# Mutating a minibinder against thioredoxin 2

The binder covered a mixed surface on thioredoxin 2 from Enterobacterales: a patch of aromatic rings and a proline, bordered by polar and charged residues from helices, strands and loops.

Target sequence: MLAQAVVDINETNLHQTLEQSMSIPVLFYFWSERSQHCLQLTPVLDKLAAEYAGQFILAKVDCDAEQMIASQFGLRSIPTVYLFKDGQPVDGFQGPQPEEAIRDLLQRFLPKEEDLKLAQAQELLAAGNAAEALPLLKDAWQSSQQRSDIGLTLAETQIALSRSEDAEAGAGDHPVAGSRYALSRPGGAD

Starting binder, 64 residues: MSDELEQMINILLILAEARGVEITREELEELAFRRIRERGFDPDDERDVFRLIRELFHEIFVGR

Computed backbone of the complex, before any changes:
Amino acid sequence: MLAQAVVDINETNLHQTLEQSMSIPVLFYFWSERSQHCLQLTPVLDKLAAEYAGQFILAKVDCDAEQMIASQFGLRSIPTVYLFKDGQPVDGFQGPQPEEAIRDLLQRFLPKEEDLKLAQAQELLAAGNAAEALPLLKDAWQSSQQRSDIGLTLAETQIALSRSEDAEAGAGDHPVAGSRYALSRPGGAD
Amino acid sequence: MSDELEQMINILLILAEARGVEITREELEELAFRRIRERGFDPDDERDVFRLIRELFHEIFVGR
């Protein structure tokens, strides 16, 4: 299920879209049909929004139609782009930018693969599917250089599987002192 | 005040309105200049302005 990748901003959805950036990054694009730079930038942003569908929302503000919104932001030039993450602006640019620069900006702030795996594993755990969550957590933990929040979830998953007889039978690891859990650093191993 | 800082203050006012947090522009500017002094931020440096805004966001909105 994909969230809508592109949204046209008006006064009825501006605040909702800003609030959505608490959950998914939102790239605000302030544009005008009268700007030659926007004629070139819009197709690039549309392409990236489609390519990264589900990872960020492209929020387009037509500055000719939404003059009050443009005024509130105090824009001094068009195009202007601001990336919102966790409810706050984290980066942006004014004027034209090559596609590569926009990709670099997105890649610095979009969810990493290990974050997506952690979220998927947490959904599986909530559904009672600890066995299916385990490989995702092991992969995410390794690829994140043993990030502690992933390690804690991995440890919780291993404990849940250990309380199931299937966990004791299904682990490929040999426990020391009766544990079948993958070793991790403090707070995540047991 | 730099153009980047002024634009980011505008954004913080919009976020405060969206979250129902009452804060004036003068209060935000006061917080911003205090933080710039404390942290040694350069208000003409785009990276420092974004860092400043992230710290102000946490100070103003966390726990609201």
């Amino acid at each position: 299920m994909l969230a809508q990748a592109v949204v046209d901003i008006n006064e009825t959805n501006l605040h909702q879209t800003l609030e959505q950036s608490m959950s998914i990054p939102v790239l605000f694009y302030f544009w005008s049909e009268r700007s030659q730079h926007c004629l070139q930038l819009t197709p690039v942003l549309d392409k990236l929004a489609a390519e990264y569908a589900g990872q960020f929302i492209l929020a387009k503000v037509d500055c000719d139609a939404e003059q009050m919104i443009a005024s509130q932001f105090g824009l001094r030039s068009i195009p202007t782009v601001y990336l919102f993450k966790d409810g706050q602006p984290v980066d942006g640019f004014q004027g034209p930018q090559p596609e590569e620069a926009i990709r670099d900006l997105l890649q610095r702030f979009l969810p990493k693969e290990e974050d997506l795996k952690l979220a998927q594993a947490q959904e599986l755990l909530a559904a009672g599917n600890a066995a299916e969550a385990l490989p995702l957590l092991k992969d995410a933990w390794q690829s994140s250089q043993q990030r502690s929040d992933i390690g804690l979830t991995l440890a919780e998953t291993q404990i849940a599987l250990s309380r199931s007889e299937d966990a004791e039978a299904g682990a490929g690891d040999h426990p020391v002192a009766g544990s079948r859990y993958a070793l991790s650093r403090p707070g995540g191993a047991d | 005040m730099s153009d980047e800082l002024e634009q980011m203050i505008n954004i913080l006012l919009i976020l405060a309105e969206a979250r129902g947090v009452e804060i004036t522009r003068e209060e935000l500017e006061e917080l911003a200049f205090r933080r710039i002094r404390e942290r040694g931020f350069d208000p003409d440096d785009e990276r420092d302005v974004f860092r400043l805004i992230r710290e102000l966001f946490h100070e103003i909105f966390v726990g609201r």

In the starting model, binder helix 1 ran from target Arg76, across Phe73, Tyr82 and Phe84, to target His15. Binder helix 3 lay along the target stretch from Gly87 to Asp91, and both helices touched target Pro89.

All structures and effects on binding described here were computed, and none was measured. A script chose the mutations, and each mutant was made from and compared with the reference, the best design up to that point.

## 1. Ile14Met/Arg19Tyr/Phe50Ile

Binder Ile14 rested against target Gln72 and Phe73, Arg19 grazed target Met22, and Phe50 covered target Pro89, Val90 and Asp91. Computed binding went down sharply, and the starting design remained the reference. The mutant could not be placed reliably on the target, and the loss could not be assigned to any one mutation.

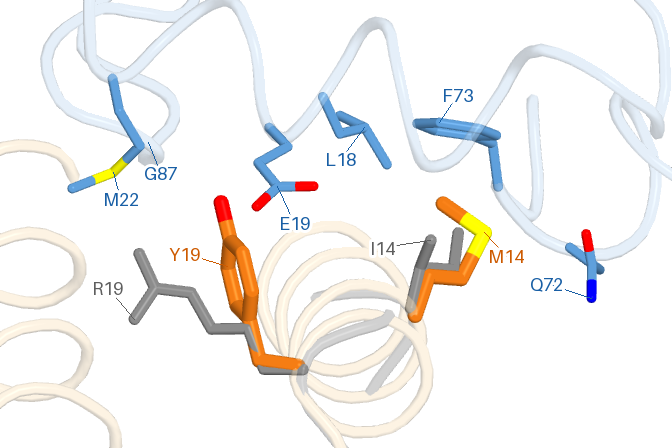
Arg19Tyr and Ile14Met laid onto the reference pose, with old side chains gray, new ones orange and target residues, including Met22, Gln72 and Phe73, blue. In every panel, a dashed line is a polar contact in that particular model; the text counts only contacts that most of the models share.

## 2. Asp3Glu/Gln7Ala/Ala18Met

Binder Asp3 formed a salt bridge with target Arg76, Gln7 hydrogen-bonded to target Tyr82 and Gln94, and Ala18 touched target His15. This mutant was a poorer predicted binder and was dropped. Its pose was uncertain, but alanine cannot make side-chain hydrogen bonds, which may have contributed.

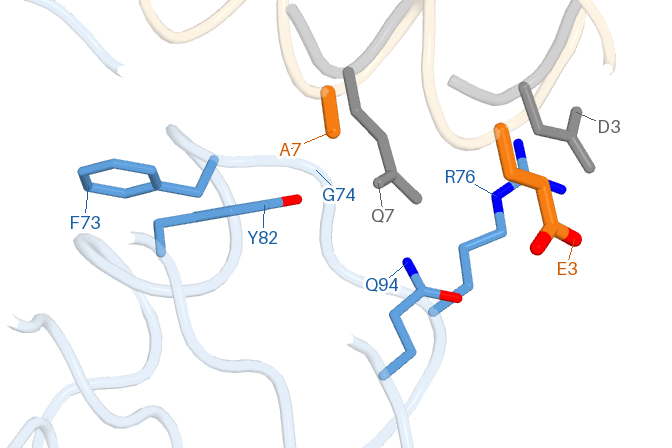
Gln7Ala and Asp3Glu near target Arg76, Tyr82 and Gln94.

## 3. Glu4Leu

Binder Glu4 had no consistent contact with the target. Leucine was predicted to stabilize the complex, and this mutant became the reference. Leu4 only brushed target Tyr82, while binder Leu15 and Glu17 lost their packing against target Phe84 and His15, respectively. A nonpolar side chain may have suited the edge of the aromatic patch better than a carboxylate, though the contacts explained little.

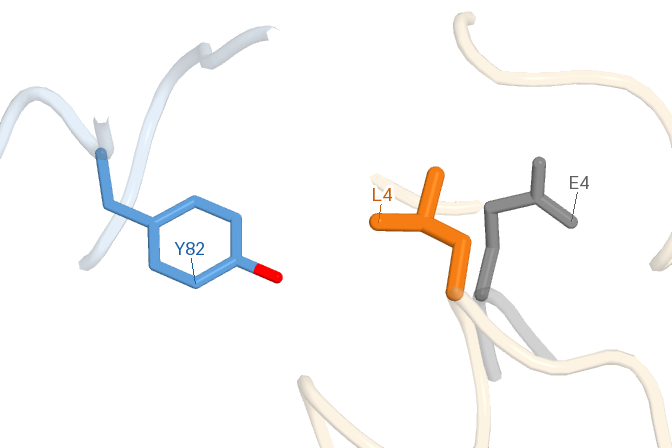
Glu4Leu beside target Tyr82.

## 4. Glu6Ala/Phe50Arg/Phe57Trp

Binder Glu6 paired with target Arg76, Phe50 lay over target Pro89 to Asp91, and Phe57 met target Gly87 and Gln88. The modelled interface deteriorated badly, so the reference stood. No dependable pose emerged. Removing a salt bridge and putting a charge in place of a packed ring were both plausible costs.

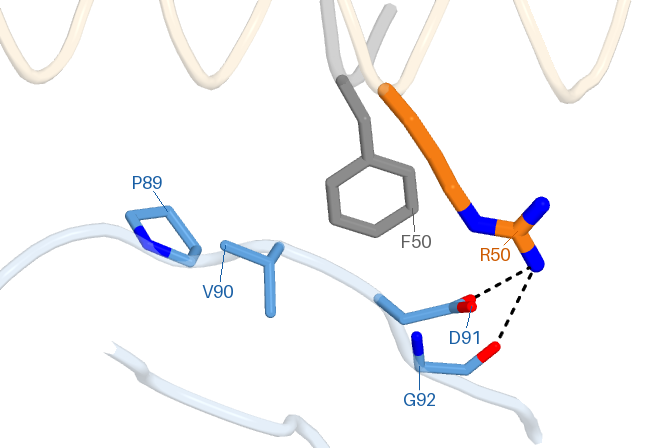
Phe50Arg beside target Pro89, Val90 and Asp91.

## 5. Glu17Leu/Phe50Tyr

Binder Glu17 just reached target Gln72, and Phe50 sat on target Pro89, Val90 and Asp91. Computed binding fell steeply, and neither mutation was kept. Tyr50 retained the packing and added a hydrogen bond to the backbone of target Gly92, Leu17 made no lasting contact, and binder Leu15 regained target Phe84. These contacts did not explain the loss, and an extra hydrogen bond was evidently no guarantee of improvement.

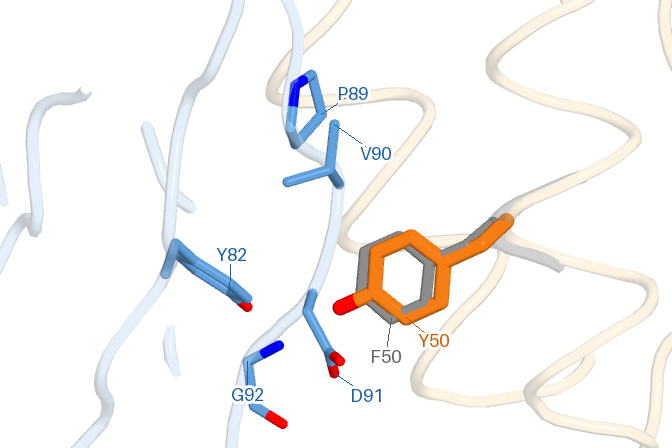
Phe50Tyr with target Tyr82 and Pro89 to Gly92.

## 6. Leu4Gln

Binder Leu4 lightly touched target Tyr82. Glutamine was predicted to destabilize the complex, so leucine stayed. Gln4 found no steady partner, although binder Leu15 again met target Phe84. Since both glutamate and neutral glutamine trailed leucine, nonpolar character probably mattered here beyond the simple removal of a charge.

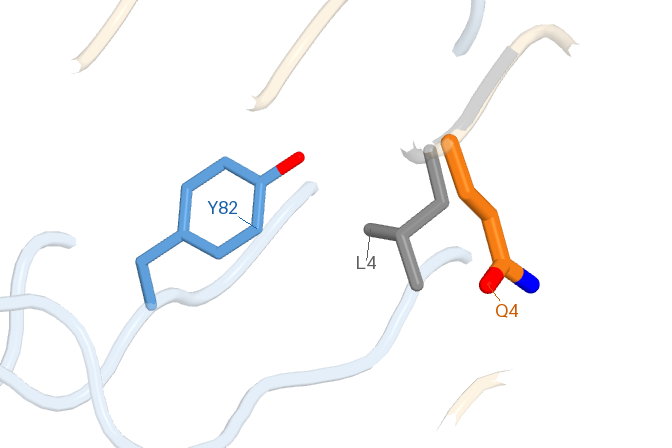
Leu4Gln beside target Tyr82.

## 7. Leu4Ala/Ile14Val/Arg54Glu

Binder Leu4 and Arg54 skimmed target Tyr82 and Gln88, respectively, while Ile14 packed against target Gln72 and Phe73. Computed binding went down, and the mutant was set aside. Val14 and Glu54 kept their positions' contacts, but Ala4 lost touch with the target. Binder Met8 came off target Pro89, and binder Leu15 regained target Phe84. Shortening two nonpolar side chains may have loosened helix 1 on the surface.

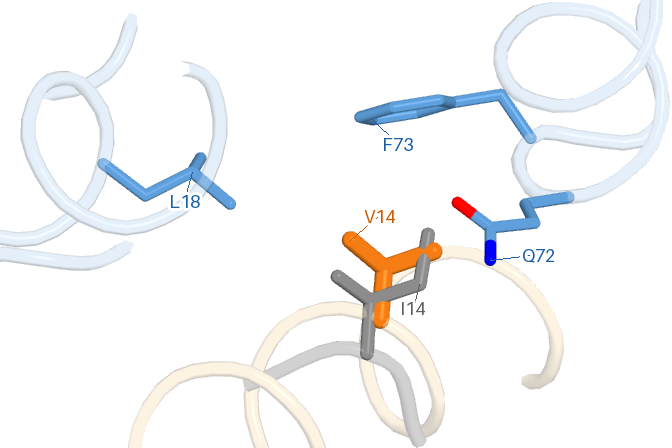
Ile14Val near target Leu18, Gln72 and Phe73.

## 8. Arg19Leu

Binder Arg19 made only glancing contact with target Met22. The leucine mutant was a far poorer predicted binder and was discarded. It had no well-defined placement, which so light a contact could not explain. Arginine's charge or reach may have mattered near target Glu19, or it may have supported the binder's own fold.

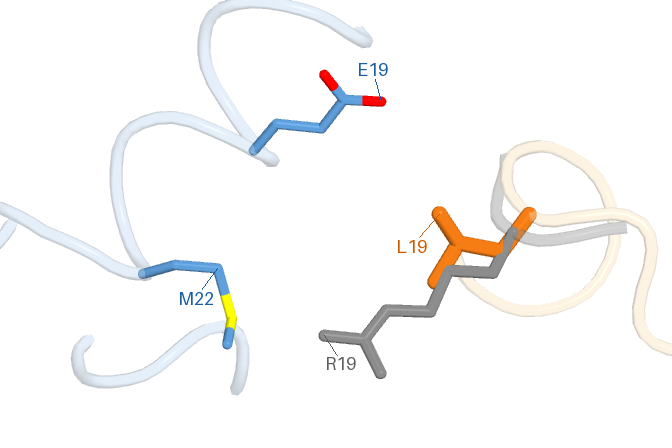
Arg19Leu laid onto the reference pose near target Glu19 and Met22.

## 9. Ile11Asn

Binder Ile11 sat among target Phe73, Tyr82, Phe84 and Pro89. The mutation was predicted to destabilize the complex severely, and isoleucine was retained. The binding geometry became uncertain. An amide probably fitted this hydrophobic patch poorly, since burying it costs hydrogen bonds to water that ring faces do little to replace.

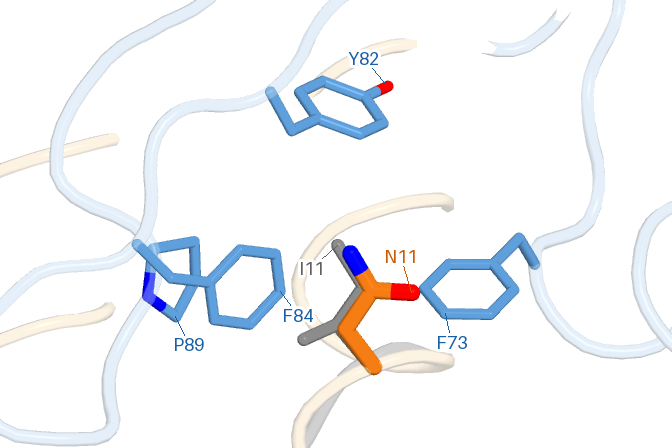
Ile11Asn laid onto the reference pose among target Phe73, Tyr82, Phe84 and Pro89.

## 10. Asn10Glu/Phe50Asn

Binder Asn10 leaned on target Phe73, and Phe50 on target Pro89 to Asp91. The modelled interface deteriorated greatly, leaving the reference unchanged. Without a trustworthy pose, the cause stayed open: a charge beside the target's aromatic ring, the loss of the broad face of binder Phe50, or both could have hurt.

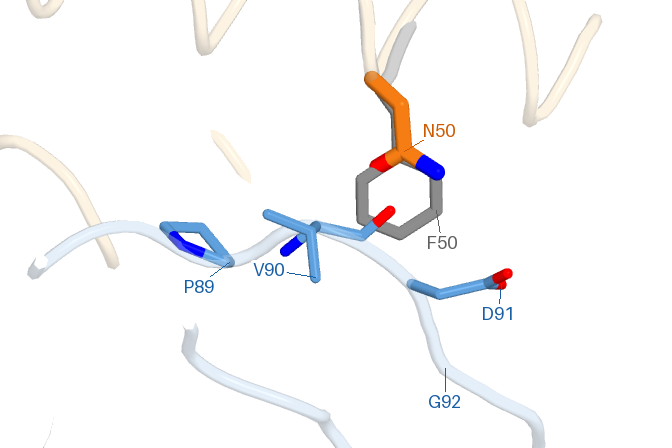
Phe50Asn laid onto the reference pose beside target Pro89 to Gly92.

## 11. Gln7Tyr/Ile53Phe

Binder Gln7 made hydrogen bonds to target Tyr82 and Gln94, and Ile53 contacted target Pro89. A large drop in computed binding ruled this pair out. The model did not settle on a bound arrangement. Both mutations introduced bulky, rigid rings, and either may have crowded the interface.

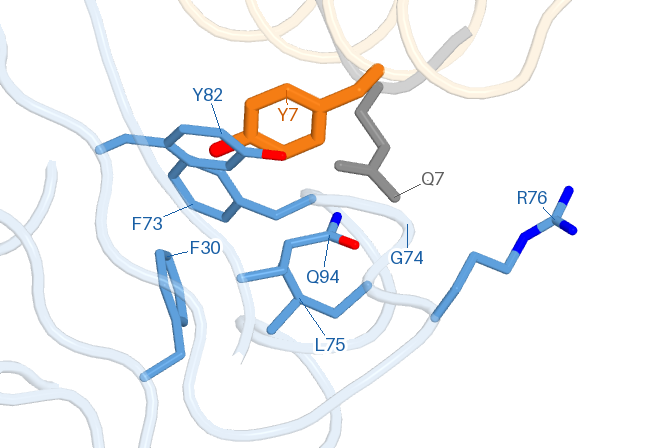
Gln7Tyr laid onto the reference pose near target Phe73, Tyr82 and Gln94.

## 12. Ala18Met/Arg51Ala

Binder Ala18 touched target His15, whereas Arg51 had no regular target partner. The modelled interface improved, and both mutations joined Leu4 in the reference. Met18 spread across target His15, Leu18 and Glu19, while binder Leu15 lost its packing against target Leu18. The long, flexible methionine probably covered more of this target helix than alanine could, although its effect was not separated from that of Arg51Ala.

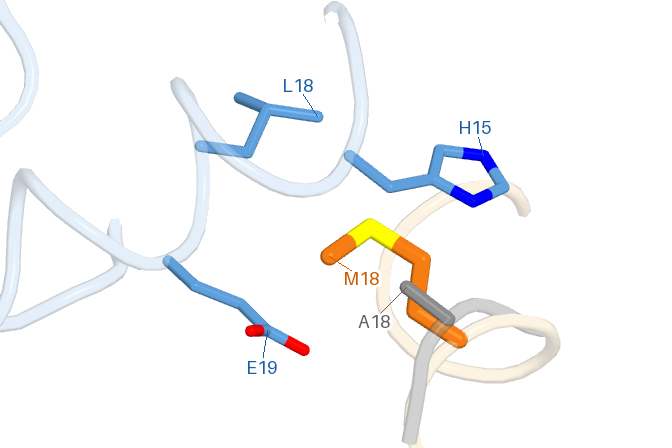
Ala18Met beside target His15, Leu18 and Glu19.

## 13. Ile14Asp/Glu46Tyr/Ile53Phe

Binder Ile14 lay against target Gln72 and Phe73, Glu46 grazed target Gly92, and Ile53 rested on target Pro89. The result was a much poorer predicted binder and was not pursued. Its contacts could not be read reliably. A carboxylate against target Phe73 was a likely penalty, though Ile53Phe had also been part of the loss in mutant 11.

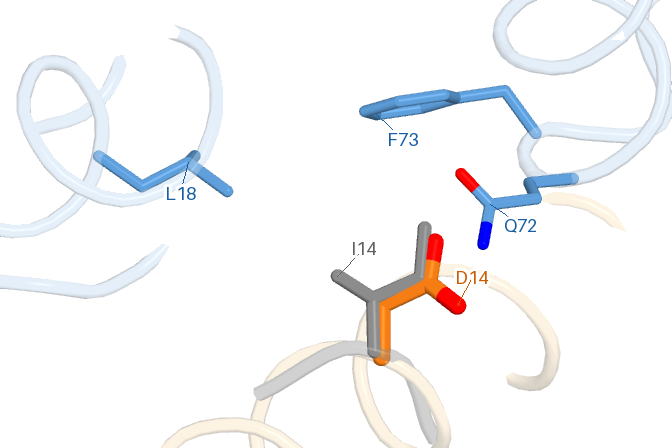
Ile14Asp laid onto the reference pose near target Leu18, Gln72 and Phe73.

## 14. Asp3Ser/Arg19Asn/Arg54Phe

Binder Asp3 was salt-bridged to target Arg76, Arg19 brushed target Met22 and Gly87, and Arg54 just reached target Gln88. Computed binding went down markedly, and the reference held. No clear pose was obtained. Mutant 8 made the loss of binder Arg19 a reasonable suspect, without clearing the other mutations.

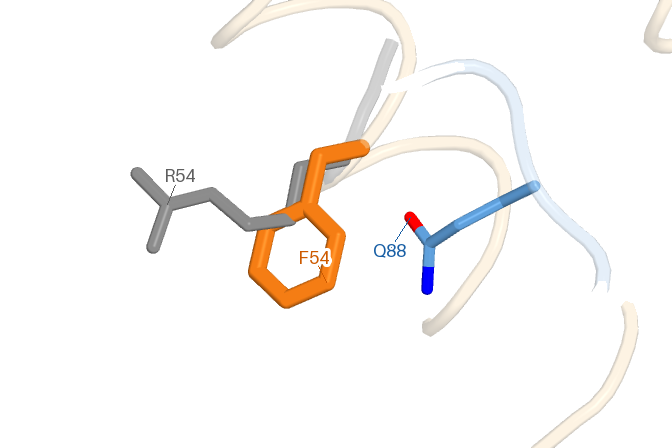
Arg54Phe laid onto the reference pose beside target Gln88.

## 15. Asp3Glu/Gln7Ser/Phe57Tyr

Binder Asp3 paired with target Arg76, Gln7 hydrogen-bonded to target Tyr82 and Gln94, and Phe57 covered target Gly87 and Gln88. Computed binding went up, and all three mutations entered the reference.

Glu3 packed against target Arg76 without the salt bridge, and Tyr57 kept the old ring's contacts. Ser7 gave up target Gln94 but both hydrogen-bonded to and packed against target Tyr82. Farther along, binder Arg19 gained a salt bridge to target Glu19. A small hydroxyl side chain may have let helix 1 settle while keeping a bond that alanine could not make in mutant 2, but no mutant isolated this effect.

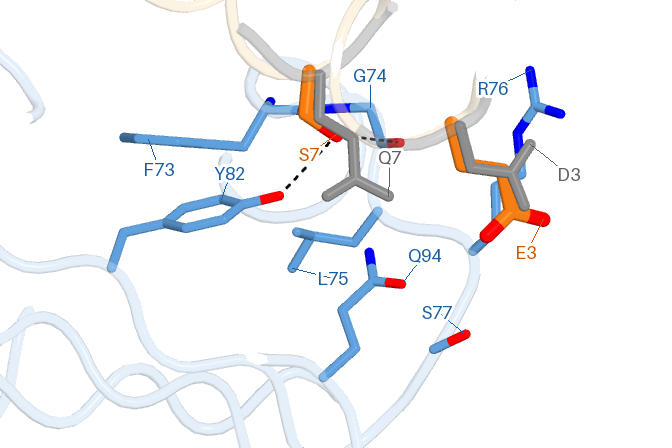
Gln7Ser and Asp3Glu near target Arg76, Tyr82 and Gln94.

## 16. Glu3Asp/Met18Ile/Arg19Ile

Binder Glu3 touched target Arg76, and Met18 spanned target His15, Leu18 and Glu19. Binder Arg19 formed a salt bridge with target Glu19 and a hydrogen bond to the backbone of target Gly87. The combination was predicted to destabilize the complex strongly and was rejected. Its placement was unreliable. Isoleucine can make neither of arginine's polar interactions, a likely cost that fitted the earlier losses at binder position 19.

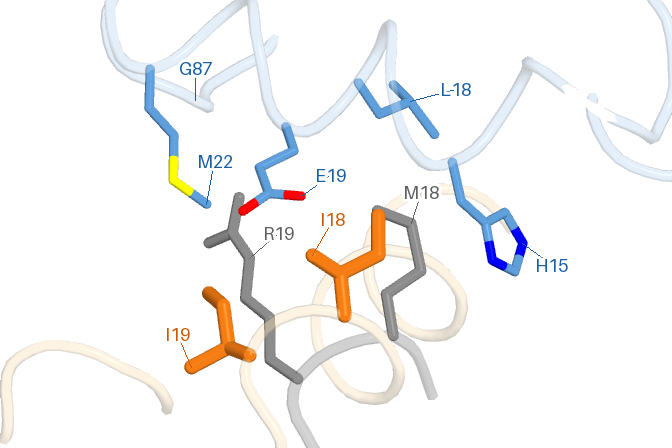
Met18Ile and Arg19Ile near target His15, Leu18, Glu19 and Gly87.

## 17. His58Asn

Binder His58, in helix 3, had no persistent contact with the target. Computed binding stayed about the same, and histidine was kept. Asn58 did not engage the target either, which probably explained the indifference.

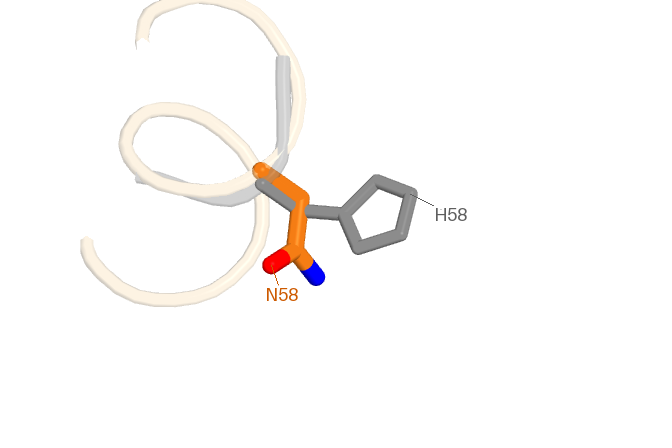
His58Asn, with no target residue near enough to be drawn.

## 18. Asp44Phe

Binder Asp44 lay in a loop and had no steady target partner. The modelled interface was essentially unchanged, and the mutation was not adopted. Phe44 likewise made no lasting contact, suggesting that hydrophobic bulk offered little without a surface to pack against.

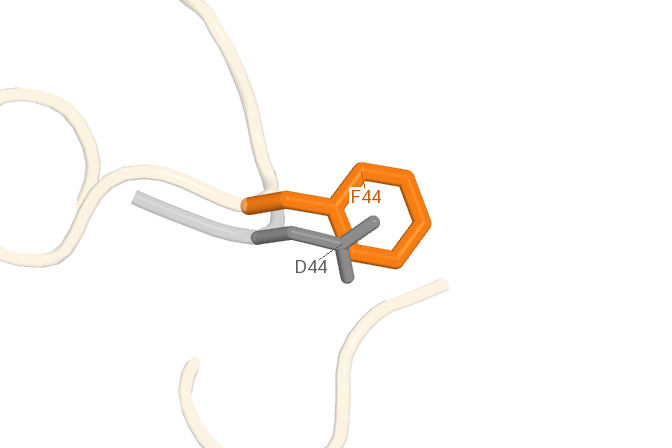
Asp44Phe, shown without target residues because none lay close enough.

## The best design and what the target favored

Mutant 15 was the best overall and a far better predicted binder than the starting design. It carried Asp3Glu/Glu4Leu/Gln7Ser/Ala18Met/Arg51Ala/Phe57Tyr, and its interface was modelled with confidence.

Final sequence: MSELLESMINILLILAEMRGVEITREELEELAFRRIRERGFDPDDERDVFALIRELYHEIFVGR

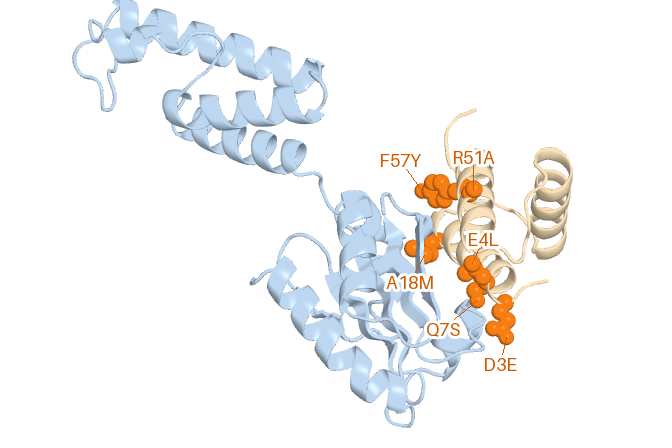
The whole final complex, with the target pale blue, the binder pale orange and the side chains that differ from the start as orange spheres.

The predictions favored a nonpolar center, with binder Ile11 among target Phe73, Tyr82, Phe84 and Pro89, flanked by binder Met8, Asn10 and Ile14. At binder position 4, which packed against target Tyr82 in the final model, leucine outperformed glutamate and glutamine. On helix 3, the favored design placed Phe50, Ile53 and an aromatic ring at position 57 along target Gly87 to Asp91.

Around that center, the predictions favored binder Arg19 facing target Glu19 and the Gly87 backbone. The best design also had acidic residues at binder positions 3 and 6 beside target Arg76, a small hydrogen-bonding side chain at 7 for target Tyr82, and a flexible nonpolar one at 18 against the target helix bearing His15. Those choices were tested only in combinations.

The clearest changes to avoid were making binder Ile11 polar and replacing binder Arg19. Every mutant that altered binder Ile14, Phe50 or Ile53 also lowered computed binding, though always alongside other mutations. The changes at binder positions 44 and 58, away from the interface, offered no predicted gain.